# Minibinder design against a Burkholderiaceae terminase

Target, a Burkholderiaceae terminase (possibly a single domain): MAKSKPPRKKYDPRKMQRRIEAKETAFVKRLIRESEAREMTHDDLKRLALAYHGAFATLRLVGGHDAFKDVAAAMLIAEEFARIGIGAEFKPEIDEALKALERLQHRAIGRDGKAGTGRWVLDGDGLKAVGKGMAAYDCQMEVATYGELREAVLVAAEKNDQRWAVDAVNDVLKEAA

Starting minibinder: NAIKELLKIDLSEYIDDPELVKKMKKVLKKLANGEEDDISEEEKKKLFKKLQKYFRKIGEEVLKKIFGDEQ

A model of the two together, with the target as the first chain:
Amino acid sequence: MAKSKPPRKKYDPRKMQRRIEAKETAFVKRLIRESEAREMTHDDLKRLALAYHGAFATLRLVGGHDAFKDVAAAMLIAEEFARIGIGAEFKPEIDEALKALERLQHRAIGRDGKAGTGRWVLDGDGLKAVGKGMAAYDCQMEVATYGELREAVLVAAEKNDQRWAVDAVNDVLKEAA
Amino acid sequence: NAIKELLKIDLSEYIDDPELVKKMKKVLKKLANGEEDDISEEEKKKLFKKLQKYFRKIGEEVLKKIFGDEQ
Repeated sequence: MAKSKPPRKKYDPRKMQRRIEAKETAFVKRLIRESEAREMTHDDLKRLALAYHGAFATLRLVGGHDAFKDVAAAMLIAEEFARIGIGAEFKPEIDEALKALERLQHRAIGRDGKAGTGRWVLDGDGLKAVGKGMAAYDCQMEVATYGELREAVLVAAEKNDQRWAVDAVNDVLKEAA
Repeated sequence: NAIKELLKIDLSEYIDDPELVKKMKKVLKKLANGEEDDISEEEKKKLFKKLQKYFRKIGEEVLKKIFGDEQ
């Protein structure tokens, strides 16, 4: 239904002035949009930080499988960010955070025929390692675009299926849907 | 660190329970000052059980924006 508006026909001197102003406004708006399209807003960064720092604080203070899943999801996203070049210099810290979480999982669930403790509590070395991973994640979030976060979340969900308890990243995606 | 980062956020903008925000801020300030042993395990568990839903829901708002196509 393409024929809903009349054609423009006549030159209007004030229209030229409005066009000049519109070009300047459009240029400025384009620069703003390109910046925002590349990076997340401060409000969205605060929402994400509340979520992942809240999860880490919960894991530190109380422990628990749900807090572990949320922290593990964050570190898997951080791993993908590093892989695609966002904060790649932090890969060692992120790797150590993931190793600490894997050790926690093995203790809580058990492995190789040994019964797990059922306790989802990081030890002191694990808290330090995950803390450094979270600091790296903060830096990554400051420069990642919405598109990069979306793709990193999808990759992290696939890795979670292959590496960890299935639900950590999938729970986040289900709540988002 | 996570505690200090949480203290930078105006929690009342994101959590619509003023008493919960007040309790969370109090606990976070104690932790930032190294006073973790001053907080009972029962008190921490009760507080963070309530907070877990908010933490996840708030993060989901951004994820819905990324995966939900309303535009």

All structures and binding outcomes here were predicted by computation, not measured.

## Step 1: I9V and F55M

The binder's loop residue Ile9, which lay against target Ala49 and Leu50, became valine. Phe55 in helix 3, which covered target Leu50 and Gly54, became methionine. The variant was predicted to bind more weakly than the starting design, which remained the lead. Both new side chains kept only Leu50. Thinner hydrophobic packing may explain the loss, though neither change could be blamed individually.

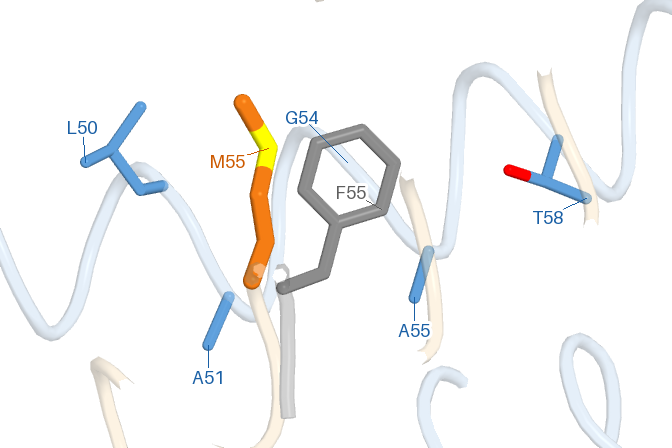
F55M near target Leu50, Gly54 and Ala55, with the old side chain gray, the new one orange and target residues blue. Here and below, any dashes link polar atoms that lie close in one sampled model; the discussion ignores those that don't recur across predictions.

## Step 2: V62L

Binder Val62, in helix 3, nestled against target Asp44, Arg47 and Leu48. Substituting leucine caused a large regression in predicted binding and was discarded. Leu62 lost Arg47, and binder Ile66 came away from target Tyr146. The site probably had no room for a longer side chain.

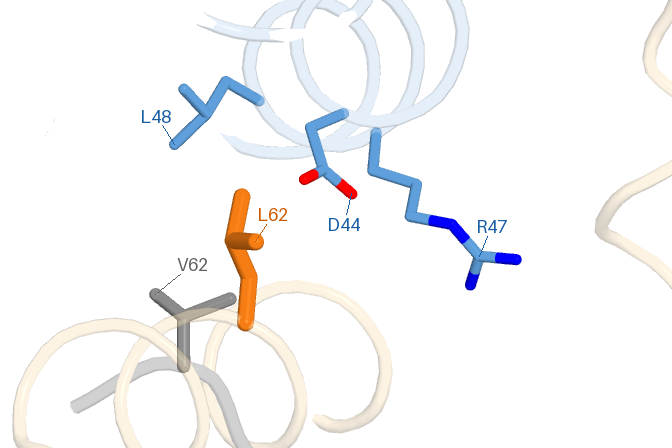
V62L with target Asp44, Arg47 and Leu48.

## Step 3: A2L

Binder Ala2, in helix 1, touched target His53 and Phe56. With leucine there, the binder was expected to be a looser partner, so the current lead stood. Leu2 added target Ala57, but binder Glu5 lost target His53 and binder Leu6 lost target Leu50. The extra bulk likely nudged helix 1 out of position.

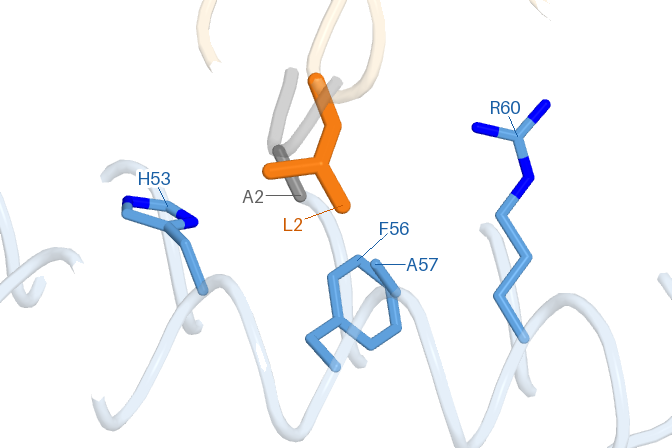
A2L beside target His53, Phe56 and Ala57.

## Step 4: K44Y and K65M

Both changes fell in helix 3, where Lys44 grazed target Leu61 and Val62, and Lys65 formed a salt bridge with target Asp44. Predicted affinity went down, and the pair was dropped. Tyr44 rested on target Leu61, while uncharged Met65 hardly met Asp44. Losing the salt bridge was a plausible cause, but the tyrosine may also have contributed.

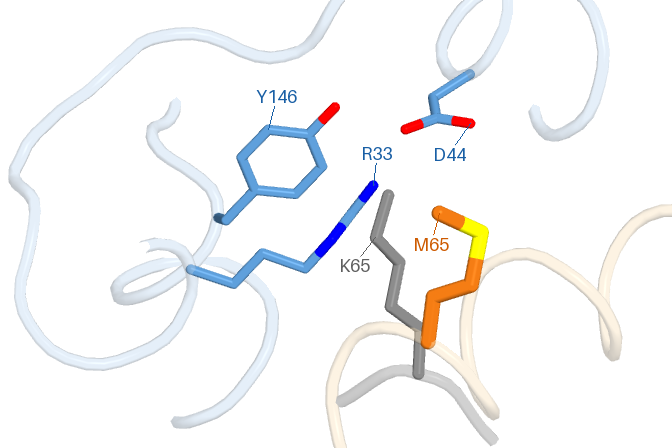
K65M with target Asp44 and Tyr146.

## Step 5: R56Y and E61D

In helix 3, Arg56 bridged to target Asp70 and hydrogen-bonded to the Asp66 backbone, while lying near the like-charged Lys69. Binder Glu61 paired with target Arg47. Against the current lead, the variant ranked about equally for predicted binding and was not kept. Tyr56 only brushed Asp70, and Asp61 had no stable contact. Both salt bridges seemed dispensable, perhaps because water competes well for such charges.

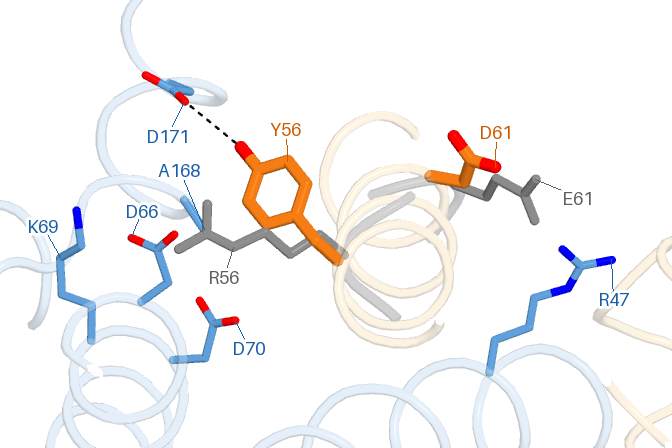
R56Y and E61D among target Arg47, Asp66, Lys69 and Asp70.

## Step 6: A2S and E60R

Binder Ala2 sat against target His53 and Phe56, and Glu60, in helix 3, pressed on the like-charged target Glu175. With serine and arginine in place, predicted binding rose, and this design became the current lead. Ser2 gave up Phe56 but hydrogen-bonded to His53, staying small where leucine had seemed too bulky. Arg60 lay on target Val172 and turned the repulsion with Glu175 into a salt bridge. Either change could have supplied the gain.

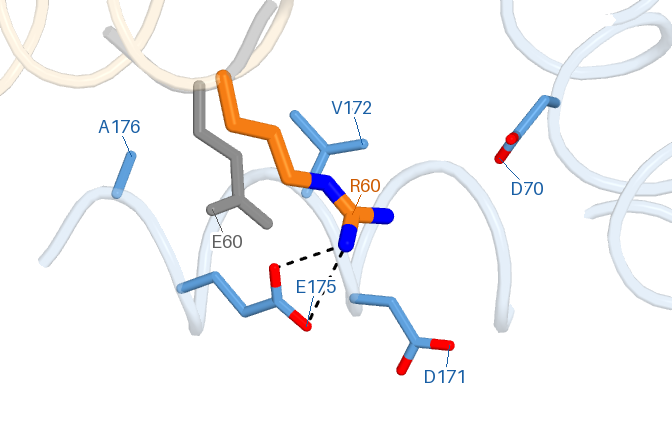
E60R near target Asp171, Val172 and Glu175.

## Step 7: F55G

Binder Phe55, originally against target Leu50 and Gly54, lost its whole side chain. The variant was predicted to bind more strongly and took over as lead. Gly55 itself made only glancing contact, but binder Leu51 now reached target Gly54, Gln52 reached target Ala55, and Phe48 gained a backbone hydrogen bond with target Thr58.

Glycine usually destabilizes a helix, but here it probably let helix 3 settle closer to a flat patch of small target residues. The methionine of step 1, still long and paired with I9V, would have freed less space.

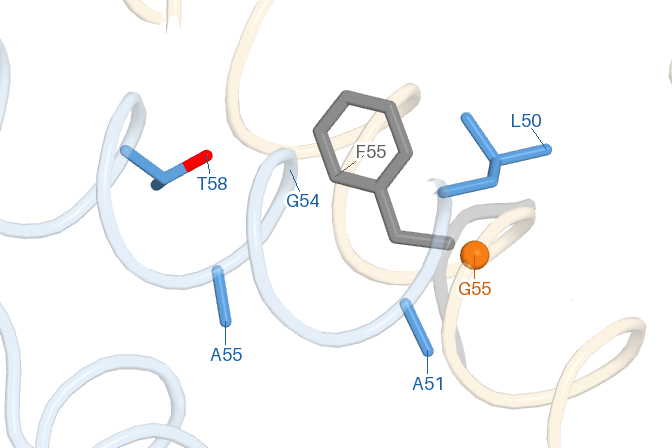
F55G facing target Leu50, Ala51, Gly54 and Ala55.

## Step 8: K65R and Q71N

Binder Lys65 paired with target Asp44 and now also leaned on Tyr146, while the terminal Gln71 had no lasting contact. The changes left predicted binding about where it was and were not adopted. Arg65 kept the salt bridge but left Tyr146 and approached the positive target Arg47. Asn71 stayed unengaged. Preserving the charge at position 65 was probably enough.

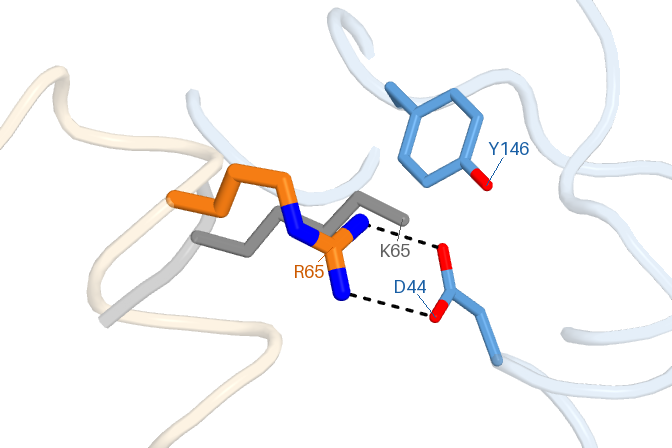
K65R with target Asp44 and Tyr146.

## Step 9: I66M

Binder Ile66, late in helix 3, lay against target Tyr146, Leu149 and Arg150, with a backbone hydrogen bond to Arg150. With methionine, the binder was expected to hold the target about as tightly, and isoleucine stayed. Met66 covered the same residues without the hydrogen bond, suggesting that hydrophobic coverage mattered more than exact shape.

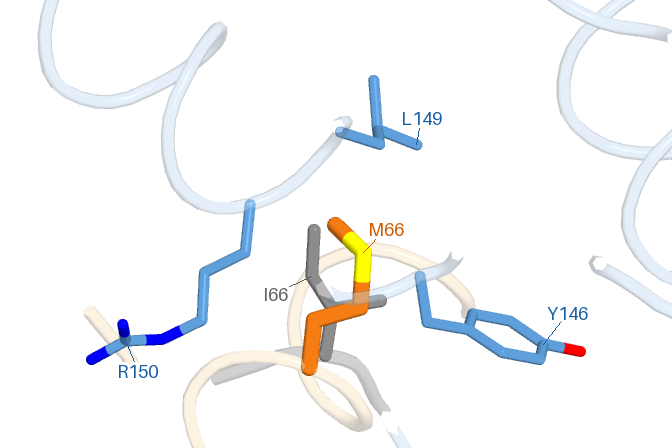
I66M against target Tyr146, Leu149 and Arg150.

## Step 10: K65R

Binder Lys65, the partner of target Asp44 and Tyr146, was changed to arginine on its own. Predicted affinity came out essentially flat, leaving the current lead in place. Arg65 again held Asp44 and sat near target Arg47, so either positive side chain appeared to serve.

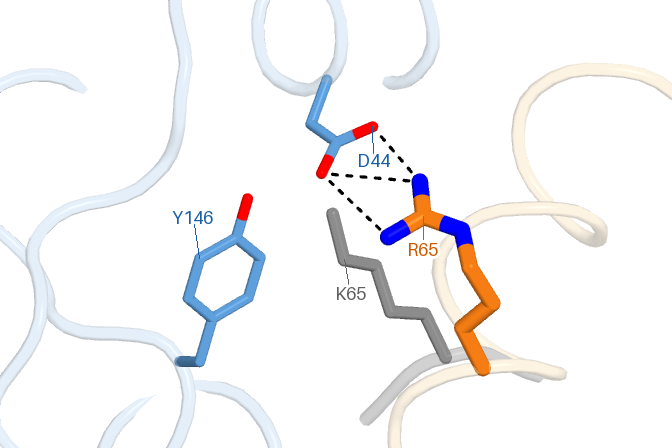
K65R beside target Asp44 and Tyr146.

## Step 11: E13K and K45R

The binder's loop residue Glu13 sat near the like-charged target Asp43, and Lys45 in helix 3 rested on target Val62. The variant ranked alongside the current lead for predicted binding and was set aside. Lys13 formed a salt bridge with Asp43, Arg45 kept Val62, and binder Glu36 paired with target Arg60. The improved charge matching brought no clear benefit, which the contacts did not explain.

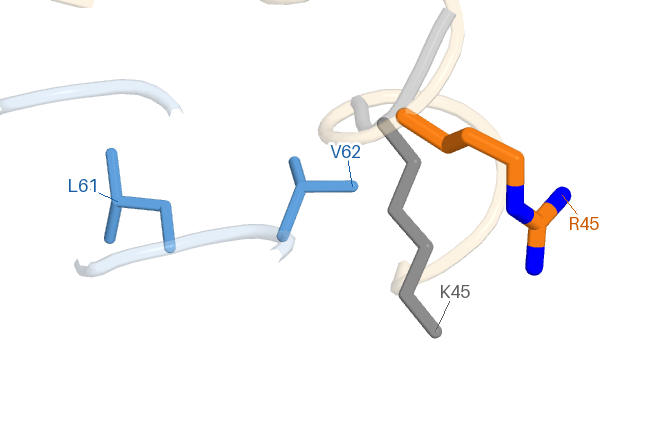
K45R next to target Leu61 and Val62.

## Step 12: E61T and K64A

In helix 3, Glu61 bridged to target Arg47, and Lys64 skimmed target Glu175. With threonine and alanine in place, computed binding stayed roughly level, and neither was carried forward. Thr61 only grazed Arg47, as Ala64 did target Ala176. Both positions seemed to contribute little.

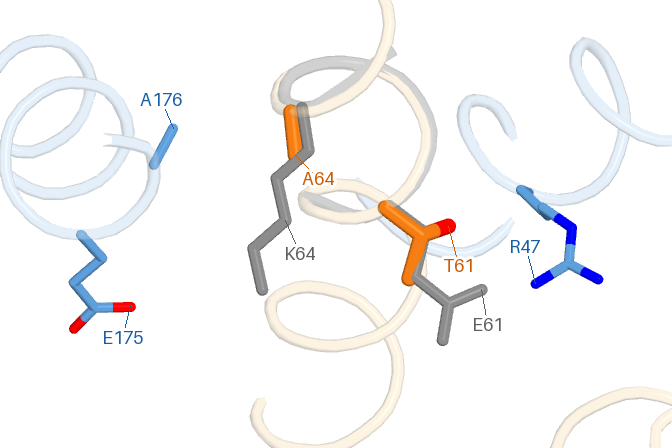
E61T and K64A with target Arg47, Glu175 and Ala176.

## Step 13: R60P

In the current lead, binder Arg60 only brushed target Asp171 and Val172, its salt bridge from step 6 no longer evident. The proline variant was predicted to bind far more weakly and was rejected. Pro60 scarcely touched Val172, and binder Gln52, Lys65 and Ile66 lost target Ala55, Tyr146 and Leu149, respectively. Proline cannot donate a backbone hydrogen bond, so it probably distorted helix 3.

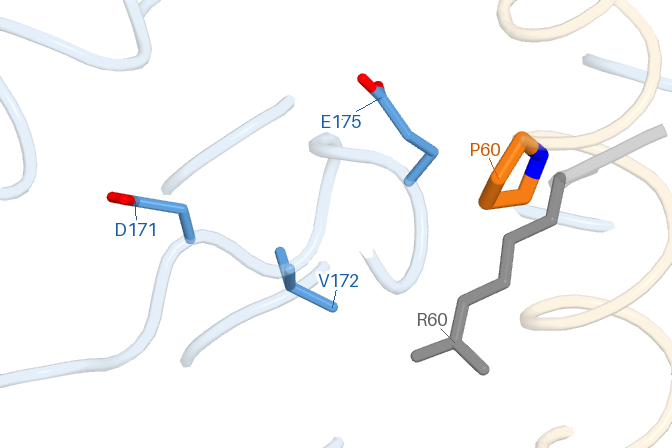
R60P near target Asp171, Val172 and Glu175.

## Step 14: E61A

Binder Glu61, the salt-bridge partner of target Arg47, was trimmed to alanine. The model showed no real change in binding, and the current lead was retained. Ala61 made no persistent contact, and packing shifted elsewhere along helix 3. This single change supported the hint from steps 5 and 12 that the bridge was optional.

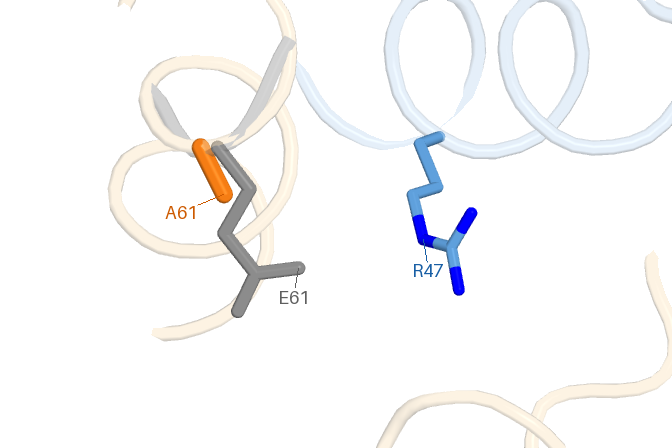
E61A with target Arg47.

## Step 15: R60K and K64R

Binder Arg60 lightly touched target Asp171 and Val172, and Lys64 skimmed target Glu175. With the two residue types swapped, the binder was expected to be an equally tight partner, and the swap was not kept. Lys60 hydrogen-bonded to the Glu175 backbone and lay against Glu175 and Ala176, which Arg64 only brushed. Charge and helix compatibility were preserved, which likely sufficed.

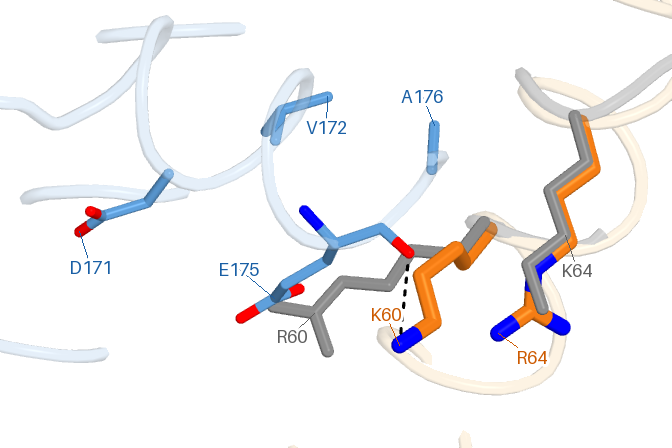
R60K and K64R around target Asp171, Val172, Glu175 and Ala176.

## Final design: A2S, F55G and E60R

The best design came from step 7. It was predicted to bind far better than the start, with a confidently modelled interface.

Final sequence: NSIKELLKIDLSEYIDDPELVKKMKKVLKKLANGEEDDISEEEKKKLFKKLQKYGRKIGREVLKKIFGDEQ

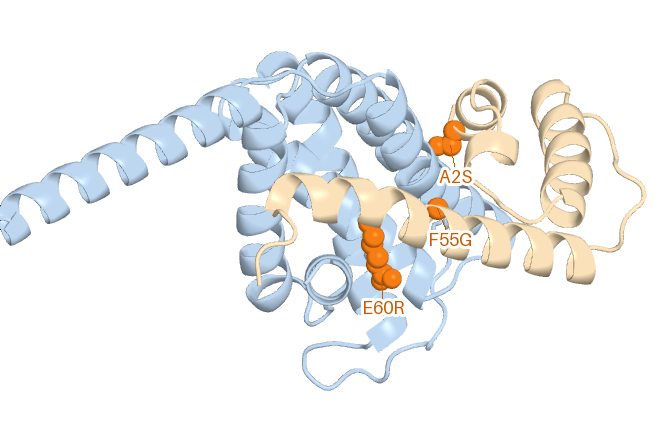
The final complex, with the target pale blue, the binder pale orange and the side chains that differ from the start as orange spheres.

## What the predictions favor

The modelled interface rested on hydrophobic packing. Binder Leu6, Ile9, Tyr14 and Ile58 surrounded target Leu50, Phe48 covered target Ala57, Thr58 and Leu61, and Ile66 and Phe67 lay on the target patch from Tyr146 to Leu154. Most of these were never varied, though position 66 accepted methionine.

Where the helices met closely, the predictions favored compact binder residues: glycine at 55, valine at 62, and serine or alanine at 2. They were also consistent with lysine or arginine at 65, facing target Asp44, and at 60, near target Glu175, although the benefit of those charges was never isolated. Salt bridges from positions 13, 56 and 61 appeared optional.

The predictions argued against extra bulk at 2 or 62, proline at 60 within helix 3, and the pairs I9V with F55M and K44Y with K65M. Above all, they favored an unbroken helix 3 seated close against the target.